The target is a DnaA N-terminal domain-containing protein from Caldibacillus debilis, and the sequence used here may be just one domain of it. The binding site is largely helical, with a cluster of aromatic side chains beside a stretch bearing serines and lysines.

Target sequence: MAVAETEWKDIWQELESLKRENKYLRNLLDVTLDKVVEIERRINRVEEKVNPGLELYYRENKGIGYAGKYNFEQIDESARELIKSLFYEAAKKISSPSFETWFTGTITDARLTEDLLIIYANNDFGRDWLETNYSDLIHEIVAKFLQREVQIQFVMDR

Starting design, an 83-residue minibinder: PSDEEVLRALKKLIADEAEGIFQKFLRDGLSEEEVKELIAEAKAYLMEKVSKVKNEEIKSFLTGMVIGKLGDVLFDARKILNQ

Co-folded model of the target and the binder:
């Protein structure tokens, strides 16, 4: 009983600490999400008029951490235009924070052969997340760009 | 608890909090500002939990998941409000 009571005291102290800090961090999240939302509005209006490479450049200039300075030169030339199109279309269909976290913040290279697109990720959690949550979206966009289906593999970048 | 147990528990907590906000939005007809307020509260709660994770790779991933999932809630809510 005394041992269980000690463990419950730790939980109760943790809950109280979280409640007090809730208000402190609320403004930081709101400001960050407001900036993300404002940039998303601007990007939705601009995306119809700007090529995919310039679109990512504009997002970086708005102060979003992962956004804007994606260097498409790091992508193998076999897949470079495909990845530009993938990023352009994906950014329209998912939130800017998710796009920056899982696409620009995770994908480091891609290579396309006739039947296979290999997408390289900079971390294993990100690789798994892309495969689990975005595989269908990526297949749809890739198939539309290529006008055919290809196999897609998500691998760790060496 | 092990790193795997921490990861599993926090992944579930993050997903459940984001889904909870979205379902409340749908159920109660919340405004965009009310959704933002719930997101702010959830981020504060979730980031405190994530900040205690010792494994830096897991912490980095969960941080990205918090930001992404809560951003998705606002994005999805706006799509409905703008229809």
């Amino acid at each position: 009983m005394a041992v269980a009571e000690t463990e419950w005291k730790d939980i109760w102290q943790e809950l109280e600490s979280l409640k007090r800090e809730n208000k402190y961090l609320r403004n930081l999240l709101d400001v960050t999400l407001d900036k993300v939302v404002e940039i998303e509005r601007r990007i939705n209006r601009v995306e119809e008029k700007v090529n995919p490479g310039l679109e990512l450049y504009y997002r970086e200039n708005k102060g979003i951490g992962y956004a804007g300075k994606y260097n498409f030169e790091q992508i193998d030339e076999s897949a470079r235009e495909l990845i530009k199109s993938l990023f352009y279309e994906a950014a329209k269909k998912i939130s800017s924070p998710s796009f920056e976290t899982w696409f620009t913040g995770t994908i480091t290279d891609a290579r396309l052969t006739e039947d296979l697109l290999i997408i390289y990720a900079n971390n294993d959690f990100g690789r798994d997340w892309l495969e689990t949550n975005y595989s269908d979206l990526i297949h749809e966009i890739v198939a539309k760009f290529l006008q055919r289906e290809v196999q897609i593999q998500f691998v760790m970048d060496r | 608890p092990s790193d795997e147990e921490v990861l599993r528990a926090l992944k579930k907590l993050i997903a459940d909090e984001a889904e909870g906000i979205f379902q409340k939005f749908l159920r109660d007809g919340l405004s965009e500002e009310e959704v933002k307020e719930l997101i702010a509260e959830a981020k504060a709660y979730l980031m405190e939990k994530v900040s205690k994770v010792k494994n830096e790779e897991i912490k980095s991933f969960l941080t990205g998941m918090v930001i992404g999932k809560l951003g998705d809630v606002l994005f999805d809510a706006r799509k409905i409000l703008n229809q």

All structures and outcomes here are computed predictions, with no experimental confirmation.

The starting design, our first running best, engages mainly through helix 3. Binder Phe61 rests against target Trp102, Phe125 and Trp129. Binder Glu57 and Ile58, with Leu7 from helix 1, also meet Phe125, while binder Met65 and Lys69 lie against Trp129. Further along, the binder's Gly68 backbone hydrogen-bonds to target Ser98, its Asp72 hydrogen-bonds to target Ser95 and Ser98, and its Phe75 covers target Lys93, Ile94 and Ser95.

Mutant 1 combines p.Ala44Arg, p.Gly68Phe and p.Leu70Asn. Judged against the running best, its predicted hold on the target is far looser. No reliable complex emerges. Binder Gly68 sits close enough to bond with target Ser98 through its backbone, so a phenyl ring may not fit there. Binder Ala44 (helix 2) and Leu70 (helix 3) have no lasting target contact, but polar replacements could disturb the fold.

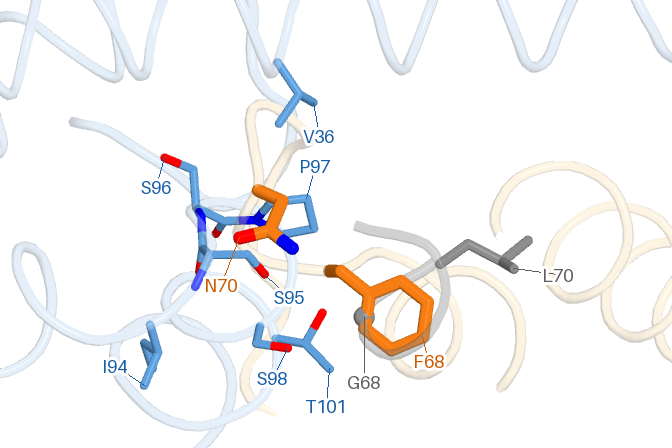
Binder p.Gly68Phe and p.Leu70Asn overlaid on the earlier pose near target Ser95, Pro97, Ser98 and Thr101, with old side chains gray, new ones orange and target residues blue. Throughout, dashed lines are the polar contacts of just the one model drawn; only those that persist from model to model count as bonds in the text.

Mutant 2 carries p.Leu7Phe, p.Glu41Arg and p.Ile67Thr. Grafting these onto the running best greatly loosens its modelled grip, leaving its placement uncertain. In the binder, Leu7 leans on target Phe125, Ile67 grazes target Pro97, and Glu41 on helix 2 has no regular partner. A bulkier residue 7, a more polar residue 67 or the charge reversal could each be responsible.

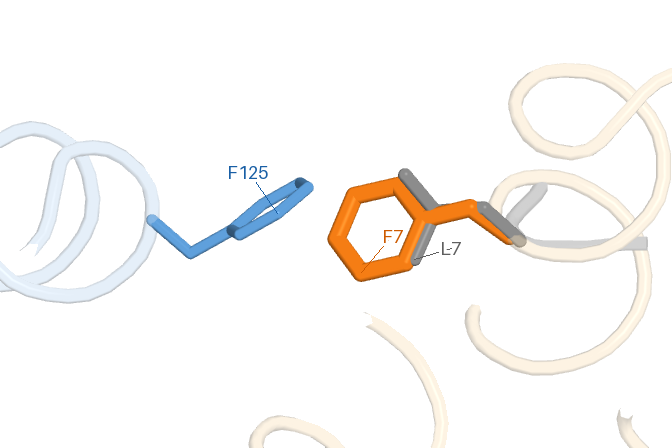
Binder p.Leu7Phe overlaid on the earlier pose beside target Phe125.

Mutant 3 brings p.Glu41Phe, p.Lys43Tyr and p.Gly64Tyr. Together they are predicted to render the binder far less potent at binding than the running best. There is no dependable pose to inspect. Neither helix 2 position holds the target beforehand, whereas binder Gly64 on helix 3 just brushes target Thr101 and Trp102. Crowding by a tyrosine there is plausible, though the three mutations are not separated.

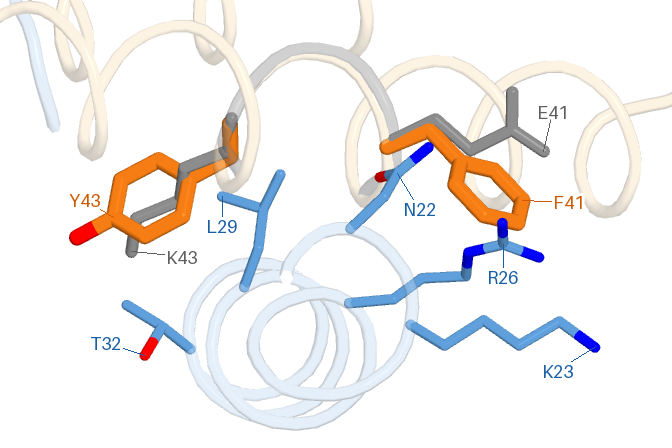
Binder p.Glu41Phe and p.Lys43Tyr overlaid on the earlier pose, with target Asn22, Lys23, Arg26 and Leu29.

Mutant 4 is p.Gly64His alone. Our calculations indicate that it strongly disfavors complex formation relative to the running best, and no clear binding arrangement remains. This isolates binder position 64. Glycine's faint contact with target Thr101 and Trp102 probably marks a close approach of the helix, with too little room for an imidazole ring.

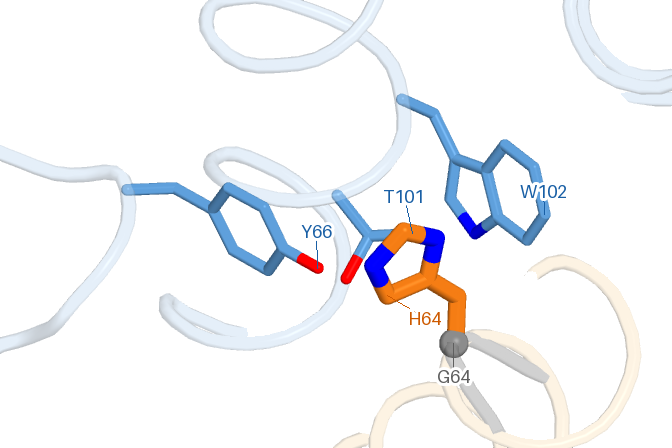
Binder p.Gly64His overlaid on the earlier pose near target Tyr66, Thr101 and Trp102.

Mutant 5 is p.Phe75Glu. Compared with the running best, its computed hold is much looser, and the binder cannot be placed with confidence. Binder Phe75 offers a broad nonpolar face to target Lys93, Ile94 and Ser95. A carboxylate might seem a good match for the lysine, but the result suggests that this patch depends on packing that glutamate cannot supply.

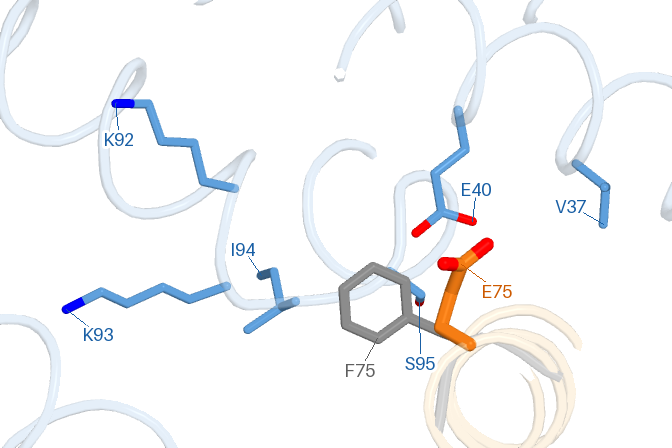
Binder p.Phe75Glu overlaid on the earlier pose near target Lys92, Lys93, Ile94 and Ser95.

Mutant 6 is p.Met65Leu. Adding it to the running best improves its predicted grip. The binder's methionine meets only target Trp129; leucine keeps that contact and, as the pose shifts, also reaches target Trp102. A branched, less flexible side chain may settle against the indole surface at a lower cost in lost motion. This mutant becomes the running best.

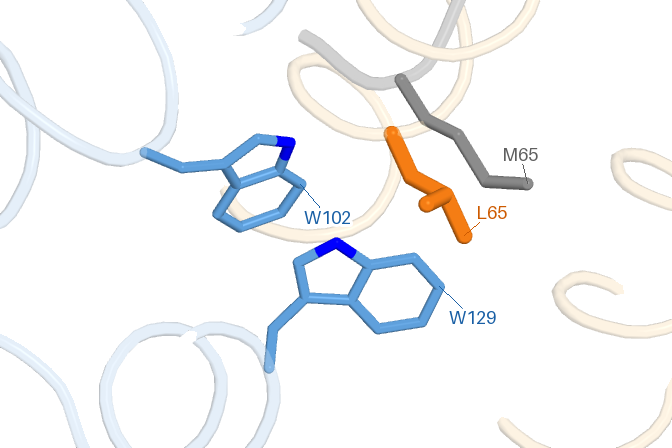
Binder p.Met65Leu with target Trp102 and Trp129.

Mutant 7 combines p.Leu7Trp, p.Gly64Glu and p.Lys69Tyr. We expect these to make the binder much less potent at binding than the running best. The complex no longer takes a trustworthy shape. Larger rings replace binder Leu7 at target Phe125 and binder Lys69 at target Trp129, while a charged side chain enters the gap by target Thr101 and Trp102. Mutant 4 makes position 64 a suspect without clearing the others.

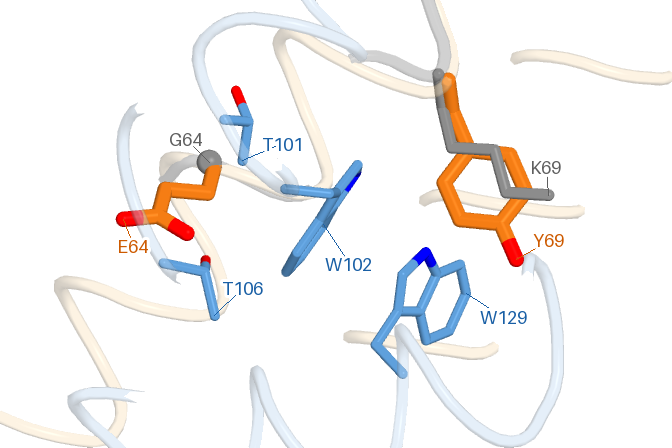
Binder p.Lys69Tyr and p.Gly64Glu overlaid on the earlier pose near target Thr101, Trp102, Thr106 and Trp129.

Mutant 8 is p.Gly71Asn. By our calculations it strongly disfavors the complex compared with the running best, and no convincing pose appears. Binder Gly71, on helix 3, skims target Ser95 and Pro97. As at position 64, an added side chain may hold the surfaces apart, here right beside the hydrogen bonds of binder Asp72.

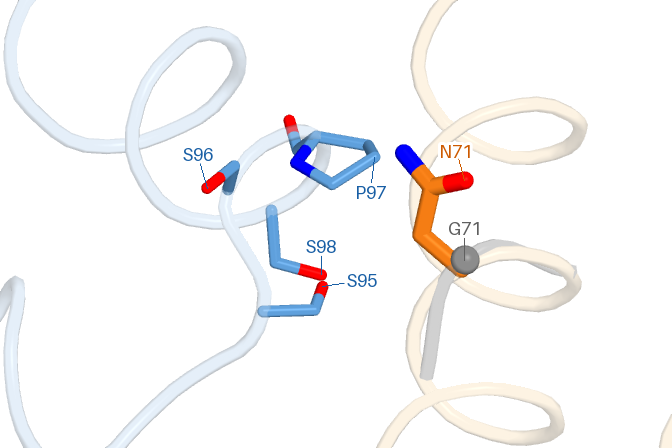
Binder p.Gly71Asn overlaid on the earlier pose near target Ser95, Ser96, Pro97 and Ser98.

Mutant 9 carries p.Glu37Thr, p.Glu41Gly and p.Phe61Val. Set against the running best, its modelled hold is far looser, with its position unresolved. Valine is probably too short to span target Trp102, Phe125 and Trp129 as binder Phe61 does. The binder's two glutamates make no persistent target contact, but threonine and glycine could also weaken helix 2.

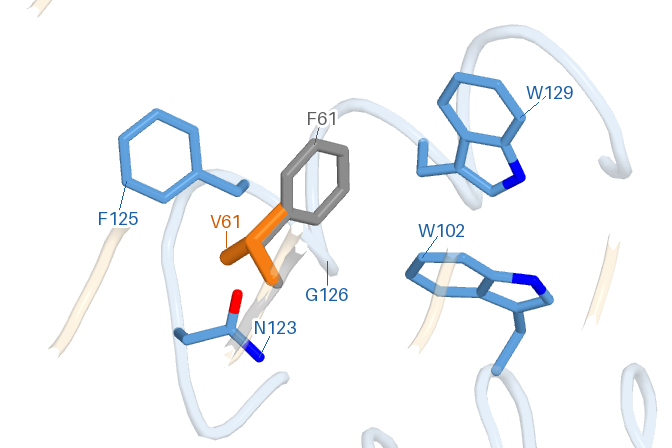
Binder p.Phe61Val overlaid on the earlier pose among target Trp102, Asn123, Phe125 and Trp129.

Mutant 10 brings p.Leu7Ile, p.Phe61Met and p.Asp72Asn. Grafting them onto the running best sharply loosens its predicted grip, and no reliable complex results. The swaps look mild, yet isoleucine changes the shape facing target Phe125, methionine removes the ring within the target's aromatic cluster, and asparagine offers target Ser95 and Ser98 a neutral amide in place of a stronger, charged acceptor. Their separate costs are unknown.

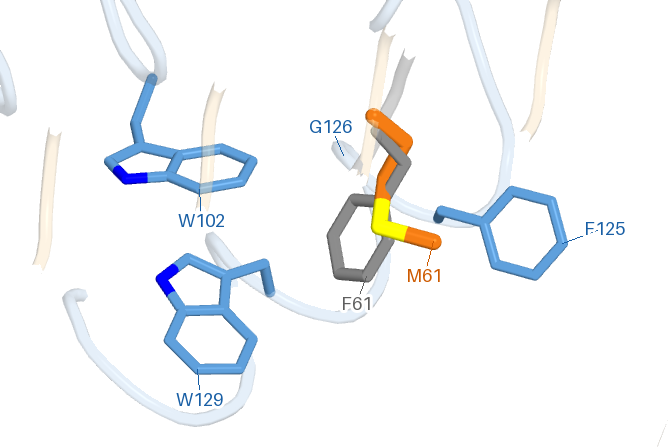
Binder p.Phe61Met overlaid on the earlier pose among target Trp102, Phe125 and Trp129.

Mutant 11 combines p.Leu7Tyr, p.Ala40Thr and p.Leu65Phe. In the prediction, they leave the binder far less potent at binding than the running best, without a well-defined pose. Rings replace the binder leucines that meet target Phe125 (position 7) and target Trp102 and Trp129 (position 65), and may overfill those spaces. Binder Ala40 has no stable target contact, though threonine could strain helix 2.

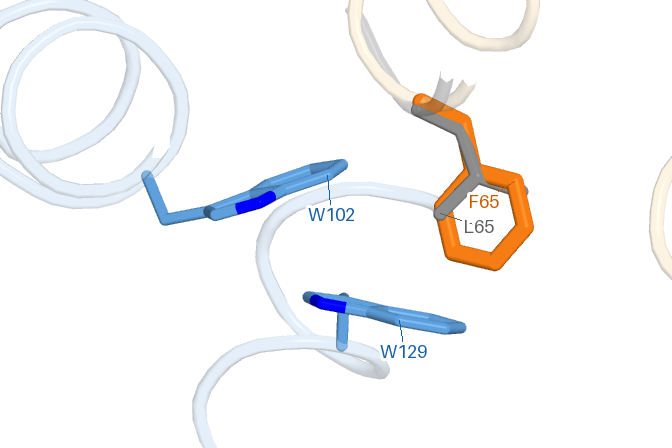
Binder p.Leu65Phe overlaid on the earlier pose beside target Trp102 and Trp129.

Mutant 12 carries p.Glu56Pro, p.Ser60Asn and p.Thr63Ala. Our calculations indicate that the set favors complex formation over the running best. The pose moves, but none of these binder residues consistently touches the target before or after, so contacts do not explain the gain. Proline near the start of helix 3 or alanine within it might steady that helix. All three mutations are carried forward.

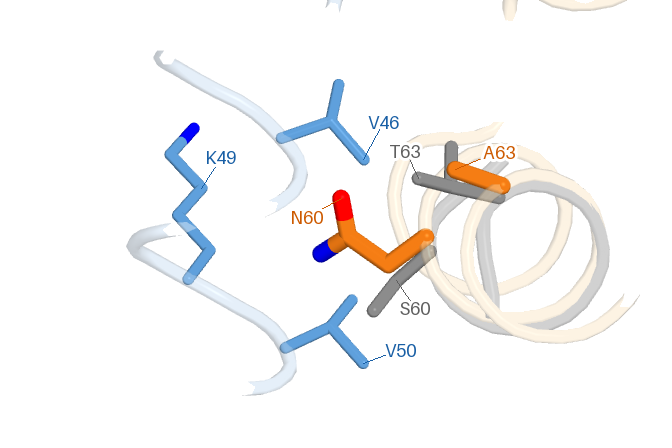
Binder p.Ser60Asn and p.Thr63Ala with target Val46, Lys49 and Val50, the old binder overlaid on the new pose.

Mutant 13 brings p.Lys11Met, p.Lys43Arg and p.Gly68Ser. Judged against the running best, its computed hold is firmer. In an adjusted pose, binder Met11 on helix 1 lies against target Trp129, which the lysine only grazed. Binder Ser68 keeps the backbone hydrogen bond to target Ser98, adds side-chain hydrogen bonds to Ser98 and Trp102, and nestles against both. Binder position 43 still has no lasting contact.

Methionine plausibly suits the nonpolar indole face, and serine seems small enough to fit where the phenylalanine of mutant 1 may not. No single mutation can take the credit, and all three join the running best.

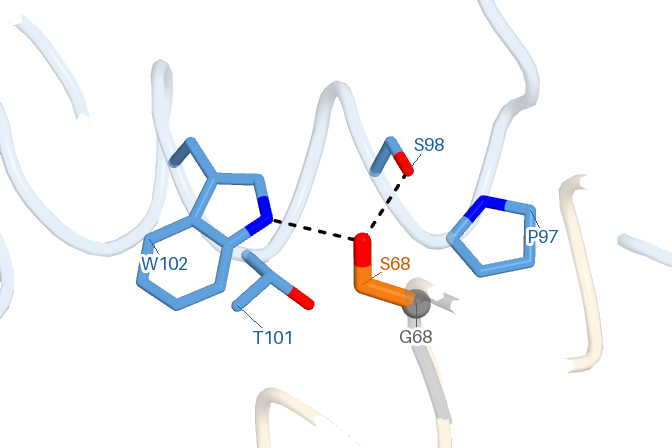
Binder p.Gly68Ser with target Pro97, Ser98, Thr101 and Trp102, the old binder overlaid on the new pose.

Mutant 14 combines p.Leu7Lys, p.Leu10Ile and p.Phe75Val. Introducing these into the running best greatly loosens its modelled grip. The pose shifts, and binder Val75 retains target Ser95 but loses Lys93 and Ile94. Binder Lys7 still meets target Phe125, though it brings a charge near that ring, and position 10 on helix 1 has no regular target contact either way. Lost coverage at position 75 is a likely contributor, in line with mutant 5.

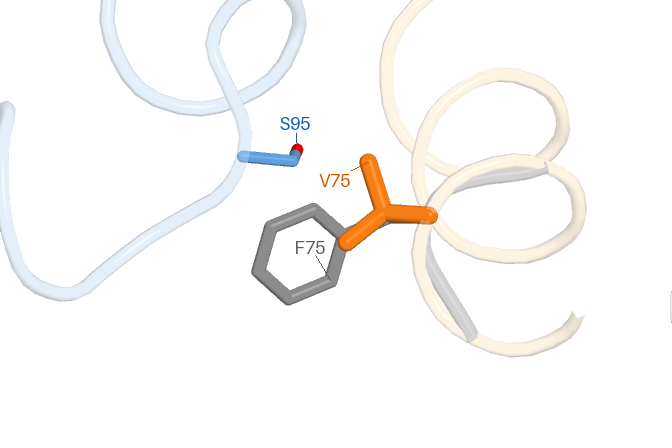
Binder p.Phe75Val with target Ser95, the old binder overlaid on the new pose.

Mutant 15 carries p.Ser2Asn, p.Arg43Lys and p.Leu65Met. They are predicted to render the binder less potent at binding than the running best. Binder positions 2, in a loop, and 43 lack stable target contacts before and after. Binder Leu65 by now meets only target Trp129, as does its replacement, but the pose moves and binder Ser68 loses a hydrogen bond to target Ser98. Methionine may seat the helix less well, which would agree with mutant 6, although it is not isolated here.

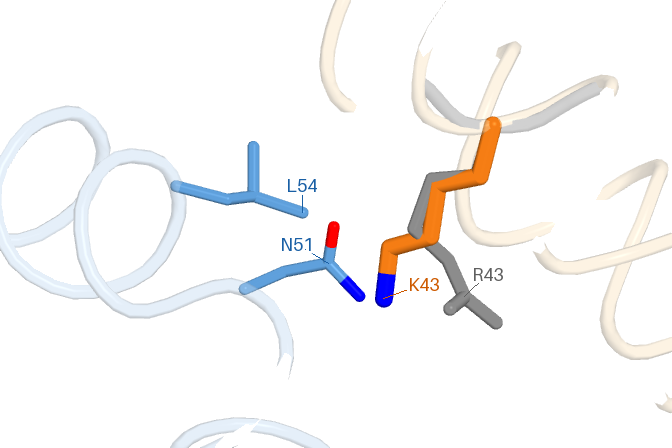
Binder p.Arg43Lys with target Asn51 and Leu54, the old binder overlaid on the new pose.

Mutant 16 is p.Leu65Val. Our calculations indicate that it is roughly neutral toward complex formation relative to the running best. In a shifted pose, binder Val65 touches target Trp102 as well as Trp129, so reaching Trp102 does not by itself ensure a gain. A compact, branched side chain may be what matters. The running best keeps Leu65.

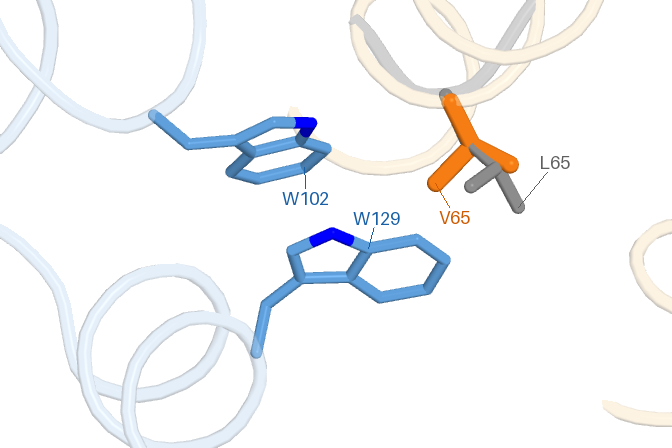
Binder p.Leu65Val with target Trp102 and Trp129, the old binder overlaid on the new pose.

The best design overall is mutant 13, which differs from the start by p.Lys11Met, p.Lys43Arg, p.Glu56Pro, p.Ser60Asn, p.Thr63Ala, p.Met65Leu and p.Gly68Ser. Its predicted binding is far better than the starting design's, and its interface is modelled with confidence.

Final sequence: PSDEEVLRALMKLIADEAEGIFQKFLRDGLSEEEVKELIAEARAYLMEKVSKVKNPEIKNFLAGLVISKLGDVLFDARKILNQ

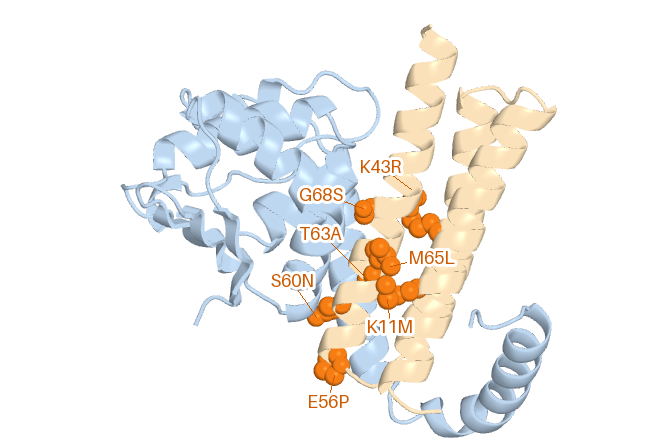
The whole final complex, with the target pale blue, the binder pale orange and side chains that differ from the start as orange spheres.

The predictions favor a binder whose helix 3 lies close along the target. At target Trp102, Phe125 and Trp129, they favor binder Phe61 with leucine or valine at position 65, supported by Leu7, Met11, Glu57, Ile58 and Lys69. At target Ser95 and Ser98, the favored design offers short hydrogen-bonding side chains, Ser68 and Asp72, and it covers target Lys93 to Ser95 with the broad ring of Phe75. Support for binder positions 7, 11, 61, 68, 69 and 72 comes from contacts and combined mutations, and for 57 and 58 from contacts alone. Binder Pro56, Asn60 and Ala63 are favored only as a group.

The clearest things to avoid, each from a single mutation, are histidine at binder position 64, asparagine at 71 and glutamate at 75. Combined mutants also caution against rings at 7, 65 and 68, and against giving up the ring at 61 or 75. Where the helix only skims the target, at positions 64 and 71, the predictions favor keeping glycine.